The patch of target in question lies on FabG, a 3-oxoacyl-[acyl-carrier-protein] reductase from Actinomycetes, where a stretch of helix runs beside several loops. The helix offers alanine, methionine, phenylalanine and isoleucine side chains, while the loops mix nonpolar residues with histidine and asparagine. A nanobody covers this surface, mainly with its CDR1 and CDR2 loops.

The target: MGGFDRHADGLDILVNNAAIGNSRPIEEIDEEEHDRLFAVNVKAPFFLVKHGMTRLRDDGRVINISSGLARTAAMPHNMAYAMTKAALDVFSRDLSKVLGPRGITVNSVAPGLTTTDNTAAFLSTEAGRAMAEGISALGRVGAVDDIADVVAFLASDESRWVTGSWVDATGGSLT

The starting nanobody: EVQLVESGGGLVQAGGSLRLSCVASGINLGNYPMAWYRQPPGNERDWVATIMGIHVTYADSVKGRFTVSRDNAKNTLYLQMNSLEPEDTATYYCWDFSYKIWGQGTLVTVSS

A model of the two together, with the target as the first chain:
Amino acid sequence: MGGFDRHADGLDILVNNAAIGNSRPIEEIDEEEHDRLFAVNVKAPFFLVKHGMTRLRDDGRVINISSGLARTAAMPHNMAYAMTKAALDVFSRDLSKVLGPRGITVNSVAPGLTTTDNTAAFLSTEAGRAMAEGISALGRVGAVDDIADVVAFLASDESRWVTGSWVDATGGSLT
Amino acid sequence: EVQLVESGGGLVQAGGSLRLSCVASGINLGNYPMAWYRQPPGNERDWVATIMGIHVTYADSVKGRFTVSRDNAKNTLYLQMNSLEPEDTATYYCWDFSYKIWGQGTLVTVSS
Repeated sequence: MGGFDRHADGLDILVNNAAIGNSRPIEEIDEEEHDRLFAVNVKAPFFLVKHGMTRLRDDGRVINISSGLARTAAMPHNMAYAMTKAALDVFSRDLSKVLGPRGITVNSVAPGLTTTDNTAAFLSTEAGRAMAEGISALGRVGAVDDIADVVAFLASDESRWVTGSWVDATGGSLT
Repeated sequence: EVQLVESGGGLVQAGGSLRLSCVASGINLGNYPMAWYRQPPGNERDWVATIMGIHVTYADSVKGRFTVSRDNAKNTLYLQMNSLEPEDTATYYCWDFSYKIWGQGTLVTVSS
């Protein structure tokens, strides 16, 4: 048992959160849109980690923002986007074995339906509340802070035994 | 330019069925949230059902009798209404949450 626990200010933390989405049926997505989704959501995080892993300190953290859509067919017109998030989840799992000897944990965080500026109007209606209550086991839609707090936990010393994991932050929407 | 057009309304006796259609133009329905609302004569619009992706939720008053579906190839939202009751009499509207637009409505009259 060391003399004291370290906090996030002594660790290098890498969060891959930049992503673009799509909502097109398979017959309408063209190669350019497909390739752009993969370039932003898969290729960029891969090479950011590759080029950053020598600068990442031992006992550091890699956190990849995935999506509940990687594990459900509830939104089939988001298929190409969901595929990119599933690819990122495989990357998290395998990378955890590569970086584990350095004490670095690697995890995916999977948000579900979350209140944002773009969804707030819908979620404030009777219709939107009924939908959120039906999808989430917790009976509400997630807030940005619900996700941010999971990321903060995974960036902290308290999560030192959590690695290679897909962390369901969907409010139980996948059950 | 963006339009929703409801159709399929009419006069039906209690216990009967109707299928309403809402055809979209100028937009692609996709996974976006859409809803059916109804306005009984002399009353406010009431929420009936919402669809988002494959998820559908219903007002308690219509559960088990109404079914929502979406045909994205035809860019059309459907409301199948079974076991109709006189209190289902209303003008029915579809609503798009993204563009915040209503259709013109289609009148359903259920006679006792």

Residues are numbered sequentially along each chain, not by an antibody scheme. Every structure and every statement about binding here comes from prediction, not measurement. Each design edits the running best, initially the starting nanobody, and is compared with it.

We begin with glycine 53 to glutamine, in CDR2, where the glycine just grazes the target's Ala74 and Met75. Predicted affinity falls sharply, and the edit is dropped. The model cannot place the new design with confidence, so there are no reliable contacts to read. Glycine takes little room and permits unusual backbone angles, and either property could matter here.

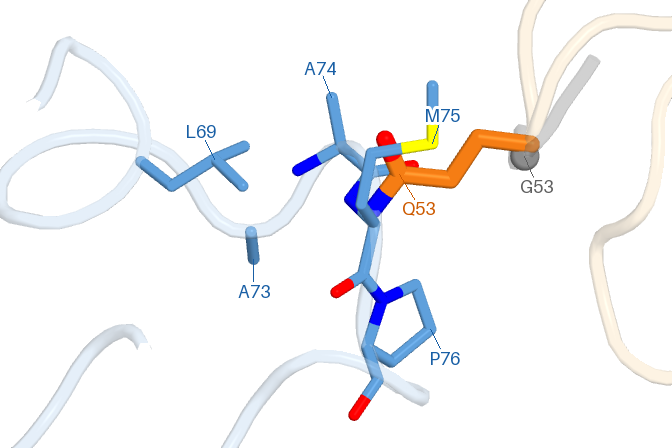
Glycine 53 to glutamine, overlaid on the earlier pose near target Ala73, Ala74 and Met75, with the old side chain gray, the new one orange and target residues blue. The close-ups each come from a single predicted structure, whose polar contacts are dashed; only those that persist from model to model count as bonds in the text.

The next design pairs proline 33 to leucine with glycine 53 to isoleucine. The proline, in CDR1, rests against the target's Phe122, and the glycine lies by Ala74 and Met75. The result is a large predicted loss, and neither edit is kept. No dependable pose emerges. Both edits add bulk and alter backbone flexibility, so either could be responsible.

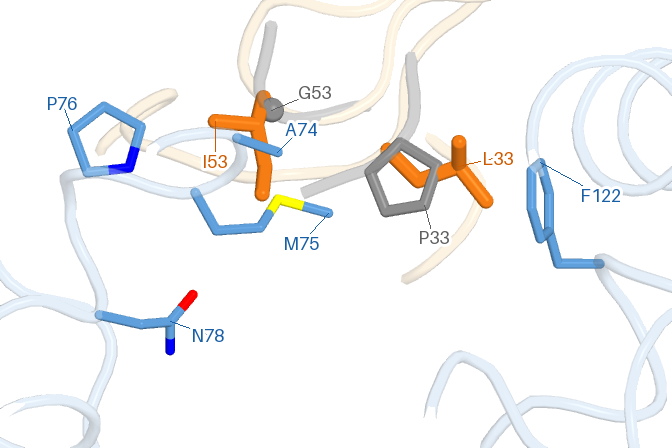
Proline 33 to leucine and glycine 53 to isoleucine, overlaid on the earlier pose near target Ala74, Met75 and Phe122.

Threonine 50 to leucine comes with isoleucine 54 to valine, both in CDR2. Thr50 sits against the target's Phe122, Ala127 and Met131, while Ile54 touches Ala74 and forms a backbone-to-backbone hydrogen bond with it. The modelled interaction gets weaker, so the running best stands. The new pose is uncertain. Leucine may crowd the helix, or valine may cover Ala74 less well.

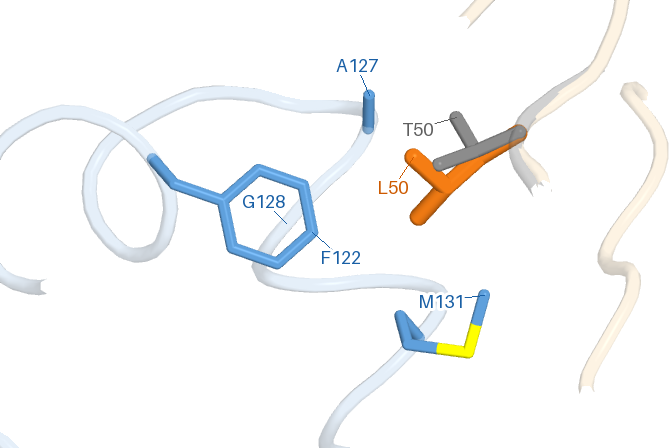
Threonine 50 to leucine, overlaid on the earlier pose near target Phe122, Ala127 and Met131.

Histidine 55 to leucine changes a CDR2 residue that lies against the target's Ala74, Met131 and Ile135. Predicted affinity rises, and this design becomes the running best. Leu55 keeps all three contacts and also reaches Met75. These partners are all nonpolar, so they probably suit a hydrocarbon side chain better than histidine's ring, whose nitrogens are costly to bury without hydrogen bonds.

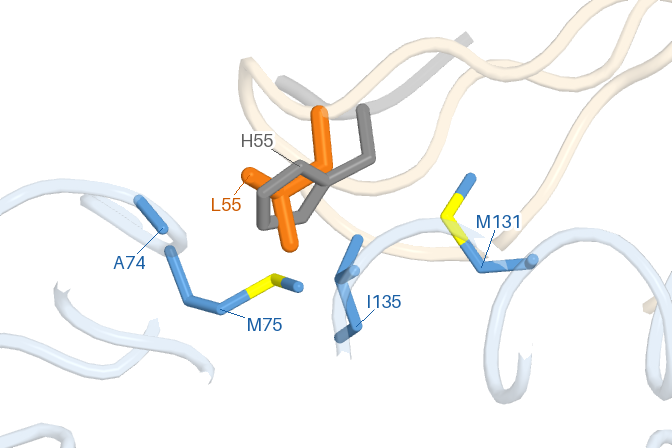
Histidine 55 to leucine, with target Ala74, Met75, Met131 and Ile135.

Next come isoleucine 51 to aspartate and valine 56 to leucine, at two CDR2 positions that only brush the target's Met131. The pair is predicted to be very damaging and is set aside. The model finds no convincing placement. Position 51 usually faces into a nanobody's core, where a charge could unsettle the loop, though the leucine may also contribute.

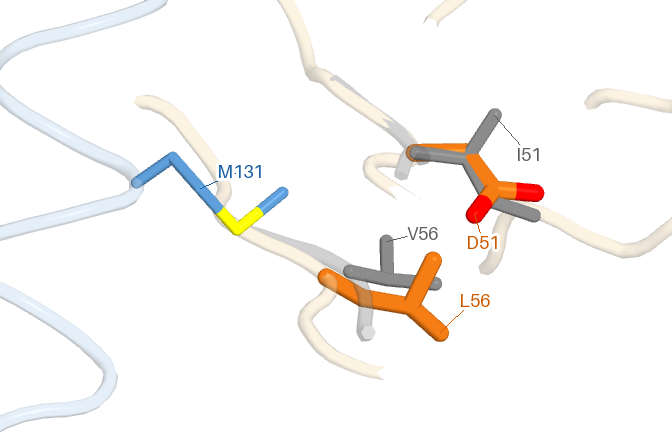
Isoleucine 51 to aspartate and valine 56 to leucine, overlaid on the earlier pose near target Met131.

Isoleucine 54 to arginine replaces the residue that nestles against the target's Ala74 and hydrogen bonds to it through the backbone. By the model, this design is much less likely to bind, and Ile54 stays. There is no trustworthy pose to inspect. Arginine has the same backbone groups, so the likely trouble is its long, charged side chain beside a small nonpolar partner.

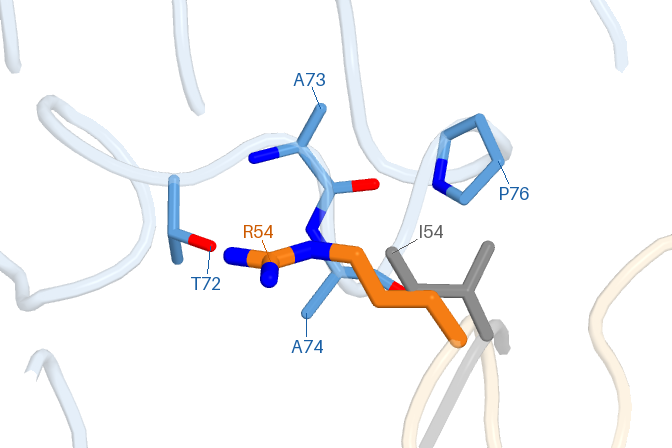
Isoleucine 54 to arginine, overlaid on the earlier pose near target Thr72, Ala73, Ala74 and Pro76.

In CDR1, glycine 30 to threonine alters a residue in glancing contact with the target's His77. The edit is predicted to be tolerated, with essentially no change, and the running best keeps its glycine. Thr30 skims both Ser23 and His77. This edge of the interface seems to have room for a small side chain but little for it to hold.

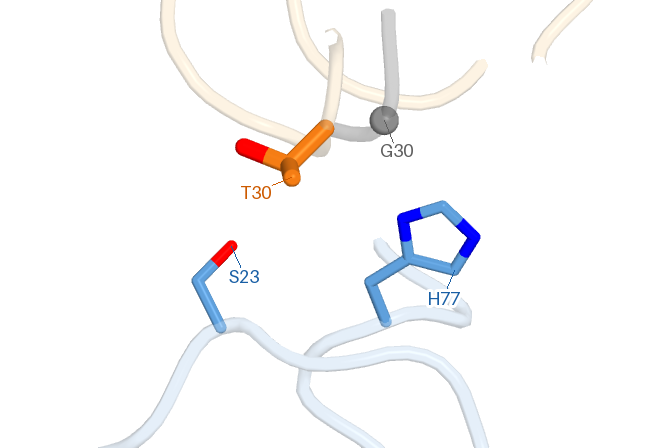
Glycine 30 to threonine, with target Ser23 and His77.

Methionine 52 to isoleucine edits a CDR2 side chain that touches two target methionines, Met75 in a loop and Met131 in the helix. The modelled interaction gets far weaker, and the edit is discarded. The pose becomes unreliable. Isoleucine is also hydrophobic, which points to shape: it is shorter and branched, and may not span the gap as a flexible methionine can.

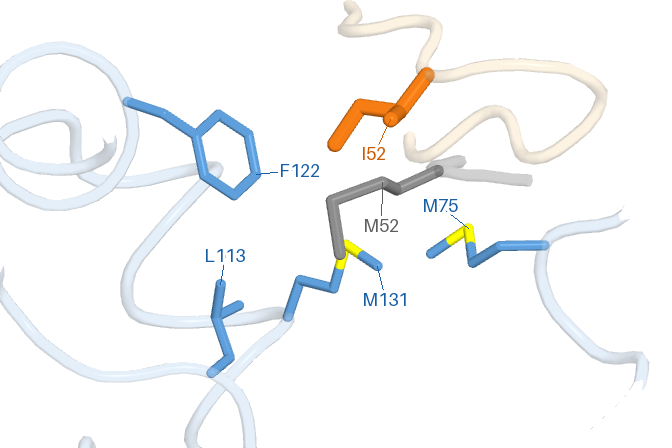
Methionine 52 to isoleucine, with target Met75, Leu113, Phe122 and Met131.

Now take asparagine 31 to aspartate, in CDR1. The asparagine lies against the target's Met75 and His77, hydrogen bonds to the backbone of each, and makes another hydrogen bond to Asn78. This is a predicted gain, and Asp31 joins Leu55 in the running best. The aspartate touches Met75, Pro76 and His77 and keeps the bond to the His77 backbone, but loses the other hydrogen bonds, so the contacts alone do not explain the gain. A charged carboxylate may simply accept the remaining bond more strongly.

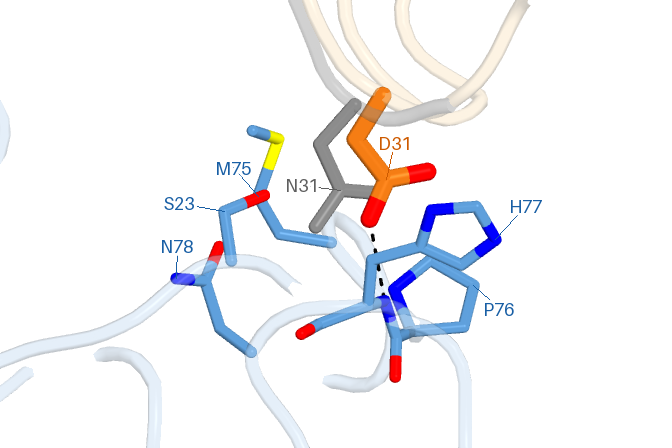
Asparagine 31 to aspartate, with target Met75, Pro76, His77 and Asn78.

Glycine 53 to histidine puts a ring where the binder lightly touches the target's Ala74 and Met75. Predicted affinity falls steeply, and the glycine is retained. The model cannot settle on a pose. As with glutamine, the side chain may have no room, or the loop may need glycine's flexibility.

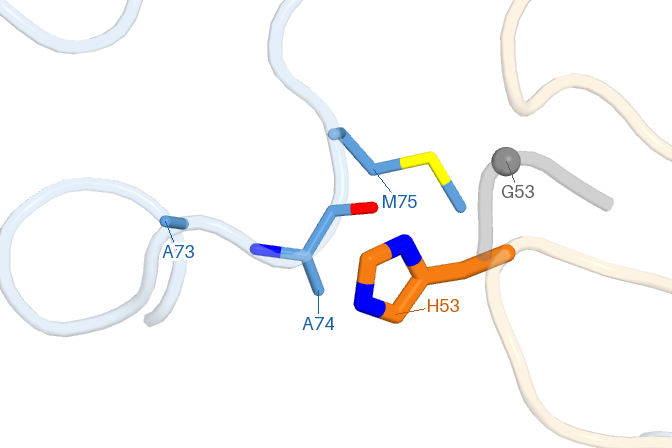
Glycine 53 to histidine, with target Ala73, Ala74 and Met75.

Leucine 55 to tryptophan is combined with valine 56 to serine. In the running best, Leu55 contacts the target's Ala74, Met131 and Ile135, and Val56 grazes Met131. Predicted affinity holds about level, so neither edit is adopted. Trp55 meets the same three residues plus Met75, and Ser56 still only grazes Met131. Position 55 apparently accommodates a large ring, although the two edits could be offsetting each other.

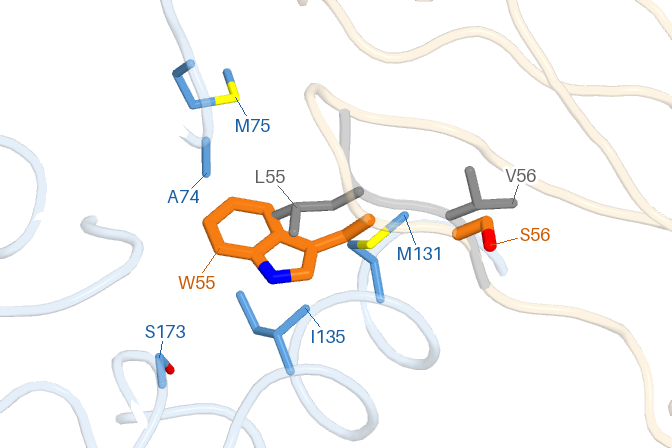
Leucine 55 to tryptophan and valine 56 to serine, with target Ala74, Met75, Met131 and Ile135.

Proline 33 to serine changes the CDR1 residue seated on the target's Phe122. The model predicts a heavy loss, and the proline remains. No firm placement is found. Proline offers a compact nonpolar face to an aromatic ring and also stiffens the backbone, and serine plausibly gives up both benefits.

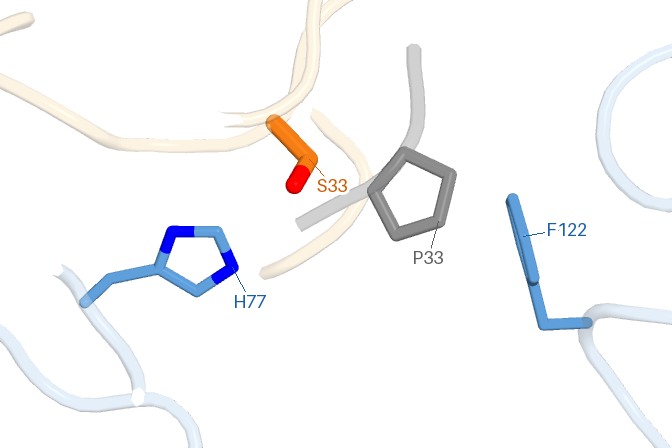
Proline 33 to serine, with target His77 and Phe122.

Another CDR1 design joins asparagine 28 to isoleucine with glycine 30 to threonine. The binder's Asn28 hydrogen bonds to the target's Glu28, and Gly30 skims His77. The pair is predicted to be advantageous, and both edits enter the running best. Ile28 now leans on Glu28, Thr30 brushes Ser23 and His77, and the binder's Asp31 gains a hydrogen bond from its own backbone to His77. The loop may be seated better, and an exposed hydrogen bond is often cheap to lose. Thr30 alone made little difference earlier, which hints at the isoleucine, but that edit is not tested by itself.

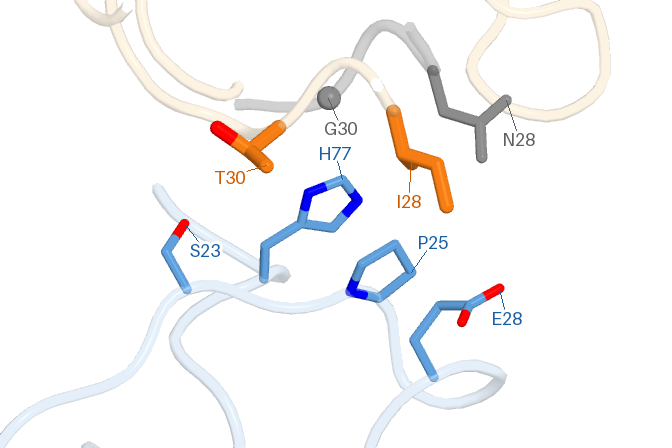
Asparagine 28 to isoleucine and glycine 30 to threonine, with target Ser23, Pro25, Glu28 and His77.

Glycine 53 to glutamate brings a negative charge to the spot that skirts the target's Ala74 and Met75. The design is far less likely to bind, by the model, and is not kept. Its pose is again uncertain. Neutral glutamine and histidine fare similarly, so size or backbone geometry is a better explanation than charge.

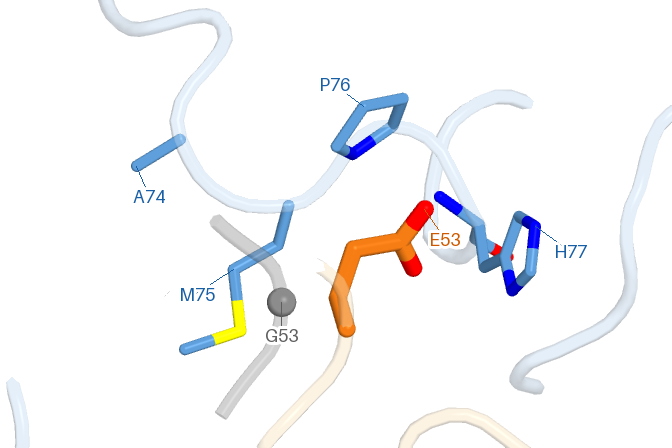
Glycine 53 to glutamate, with target Ala74, Met75, Pro76 and His77.

Isoleucine 51 to asparagine is paired with methionine 52 to leucine. Ile51 has only a slight contact with the target's Met131, whereas Met52 bridges Met75 and Met131. The modelled interaction weakens greatly, leaving the running best unchanged. No reliable complex is produced. A polar residue at 51 may disturb the fold, and leucine, like isoleucine, may be the wrong shape at 52, but the two effects cannot be separated.

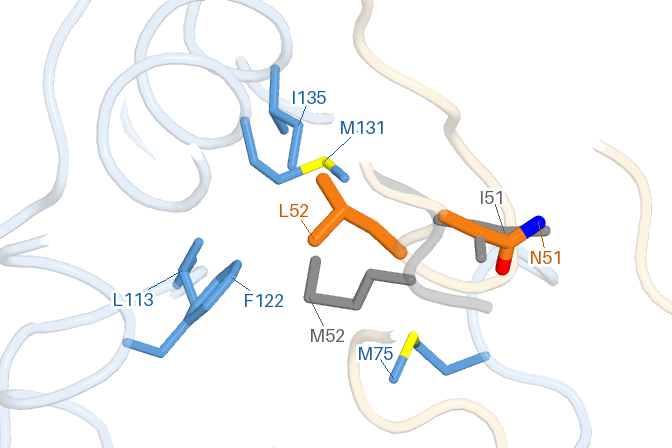
Isoleucine 51 to asparagine and methionine 52 to leucine, overlaid on the earlier pose near target Met75, Phe122 and Met131.

Leucine 55 to tyrosine comes with threonine 57 to serine, also in CDR2. Leu55 lies on the target's Ala74, Met131 and Ile135, and Thr57 on Ala130 and Met131. Predicted affinity rises, and both edits are carried forward. Tyr55 keeps the same three partners, while Ser57 keeps Met131 and lets go of Ala130. The contacts offer no clear cause. Tyrosine's broad ring may cover the nonpolar patch well, or the smaller serine may ease the fit against the helix.

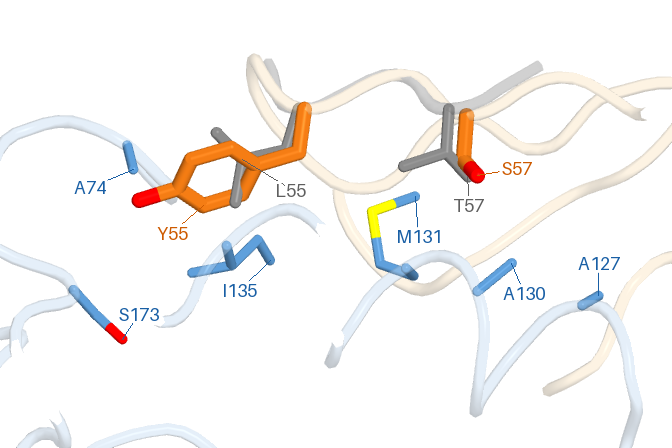
Leucine 55 to tyrosine and threonine 57 to serine, with target Ala74, Ala130, Met131 and Ile135.

That design is the best overall, carrying Ile28, Thr30, Asp31, Tyr55 and Ser57. Its predicted binding is far better than the starting nanobody's, though the model is only moderately confident in the interface.

The final nanobody: EVQLVESGGGLVQAGGSLRLSCVASGIILTDYPMAWYRQPPGNERDWVATIMGIYVSYADSVKGRFTVSRDNAKNTLYLQMNSLEPEDTATYYCWDFSYKIWGQGTLVTVSS

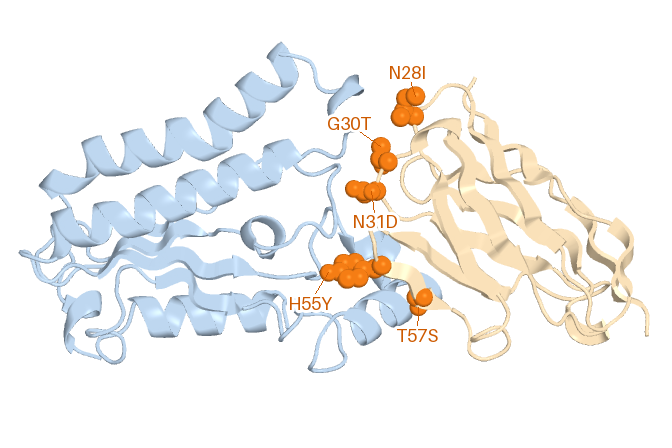
The whole final complex, with the target pale blue, the binder pale orange and the side chains that differ from the start as orange spheres.

The predictions favor a binder that covers the target's Ala74, Met75, Phe122, Met131 and Ile135 with well-fitted, largely nonpolar side chains. On the binder, that means proline at 33 against Phe122, methionine at 52 between the two target methionines, and isoleucine at 54, with its backbone bonded to Ala74. Position 55 is more accommodating: leucine is preferred to histidine, and tyrosine does best when accompanied by serine at 57. Thr50, Trp47 and Phe97 complete the contact with the helix, though the latter two are never varied. Toward the target's His77, the model prefers aspartate at 31, with isoleucine at 28 and threonine at 30 as a pair, the isoleucine resting on the target's Pro25 and Glu28.

The predictions argue against replacing the binder's Gly53, branching the side chain at 52, or putting serine at 33 or arginine at 54. Polar residues at 51 and leucine at 50 also look risky, although they appear only alongside other edits. As Gly53 suggests, a residue that hardly meets the target is not necessarily free to change.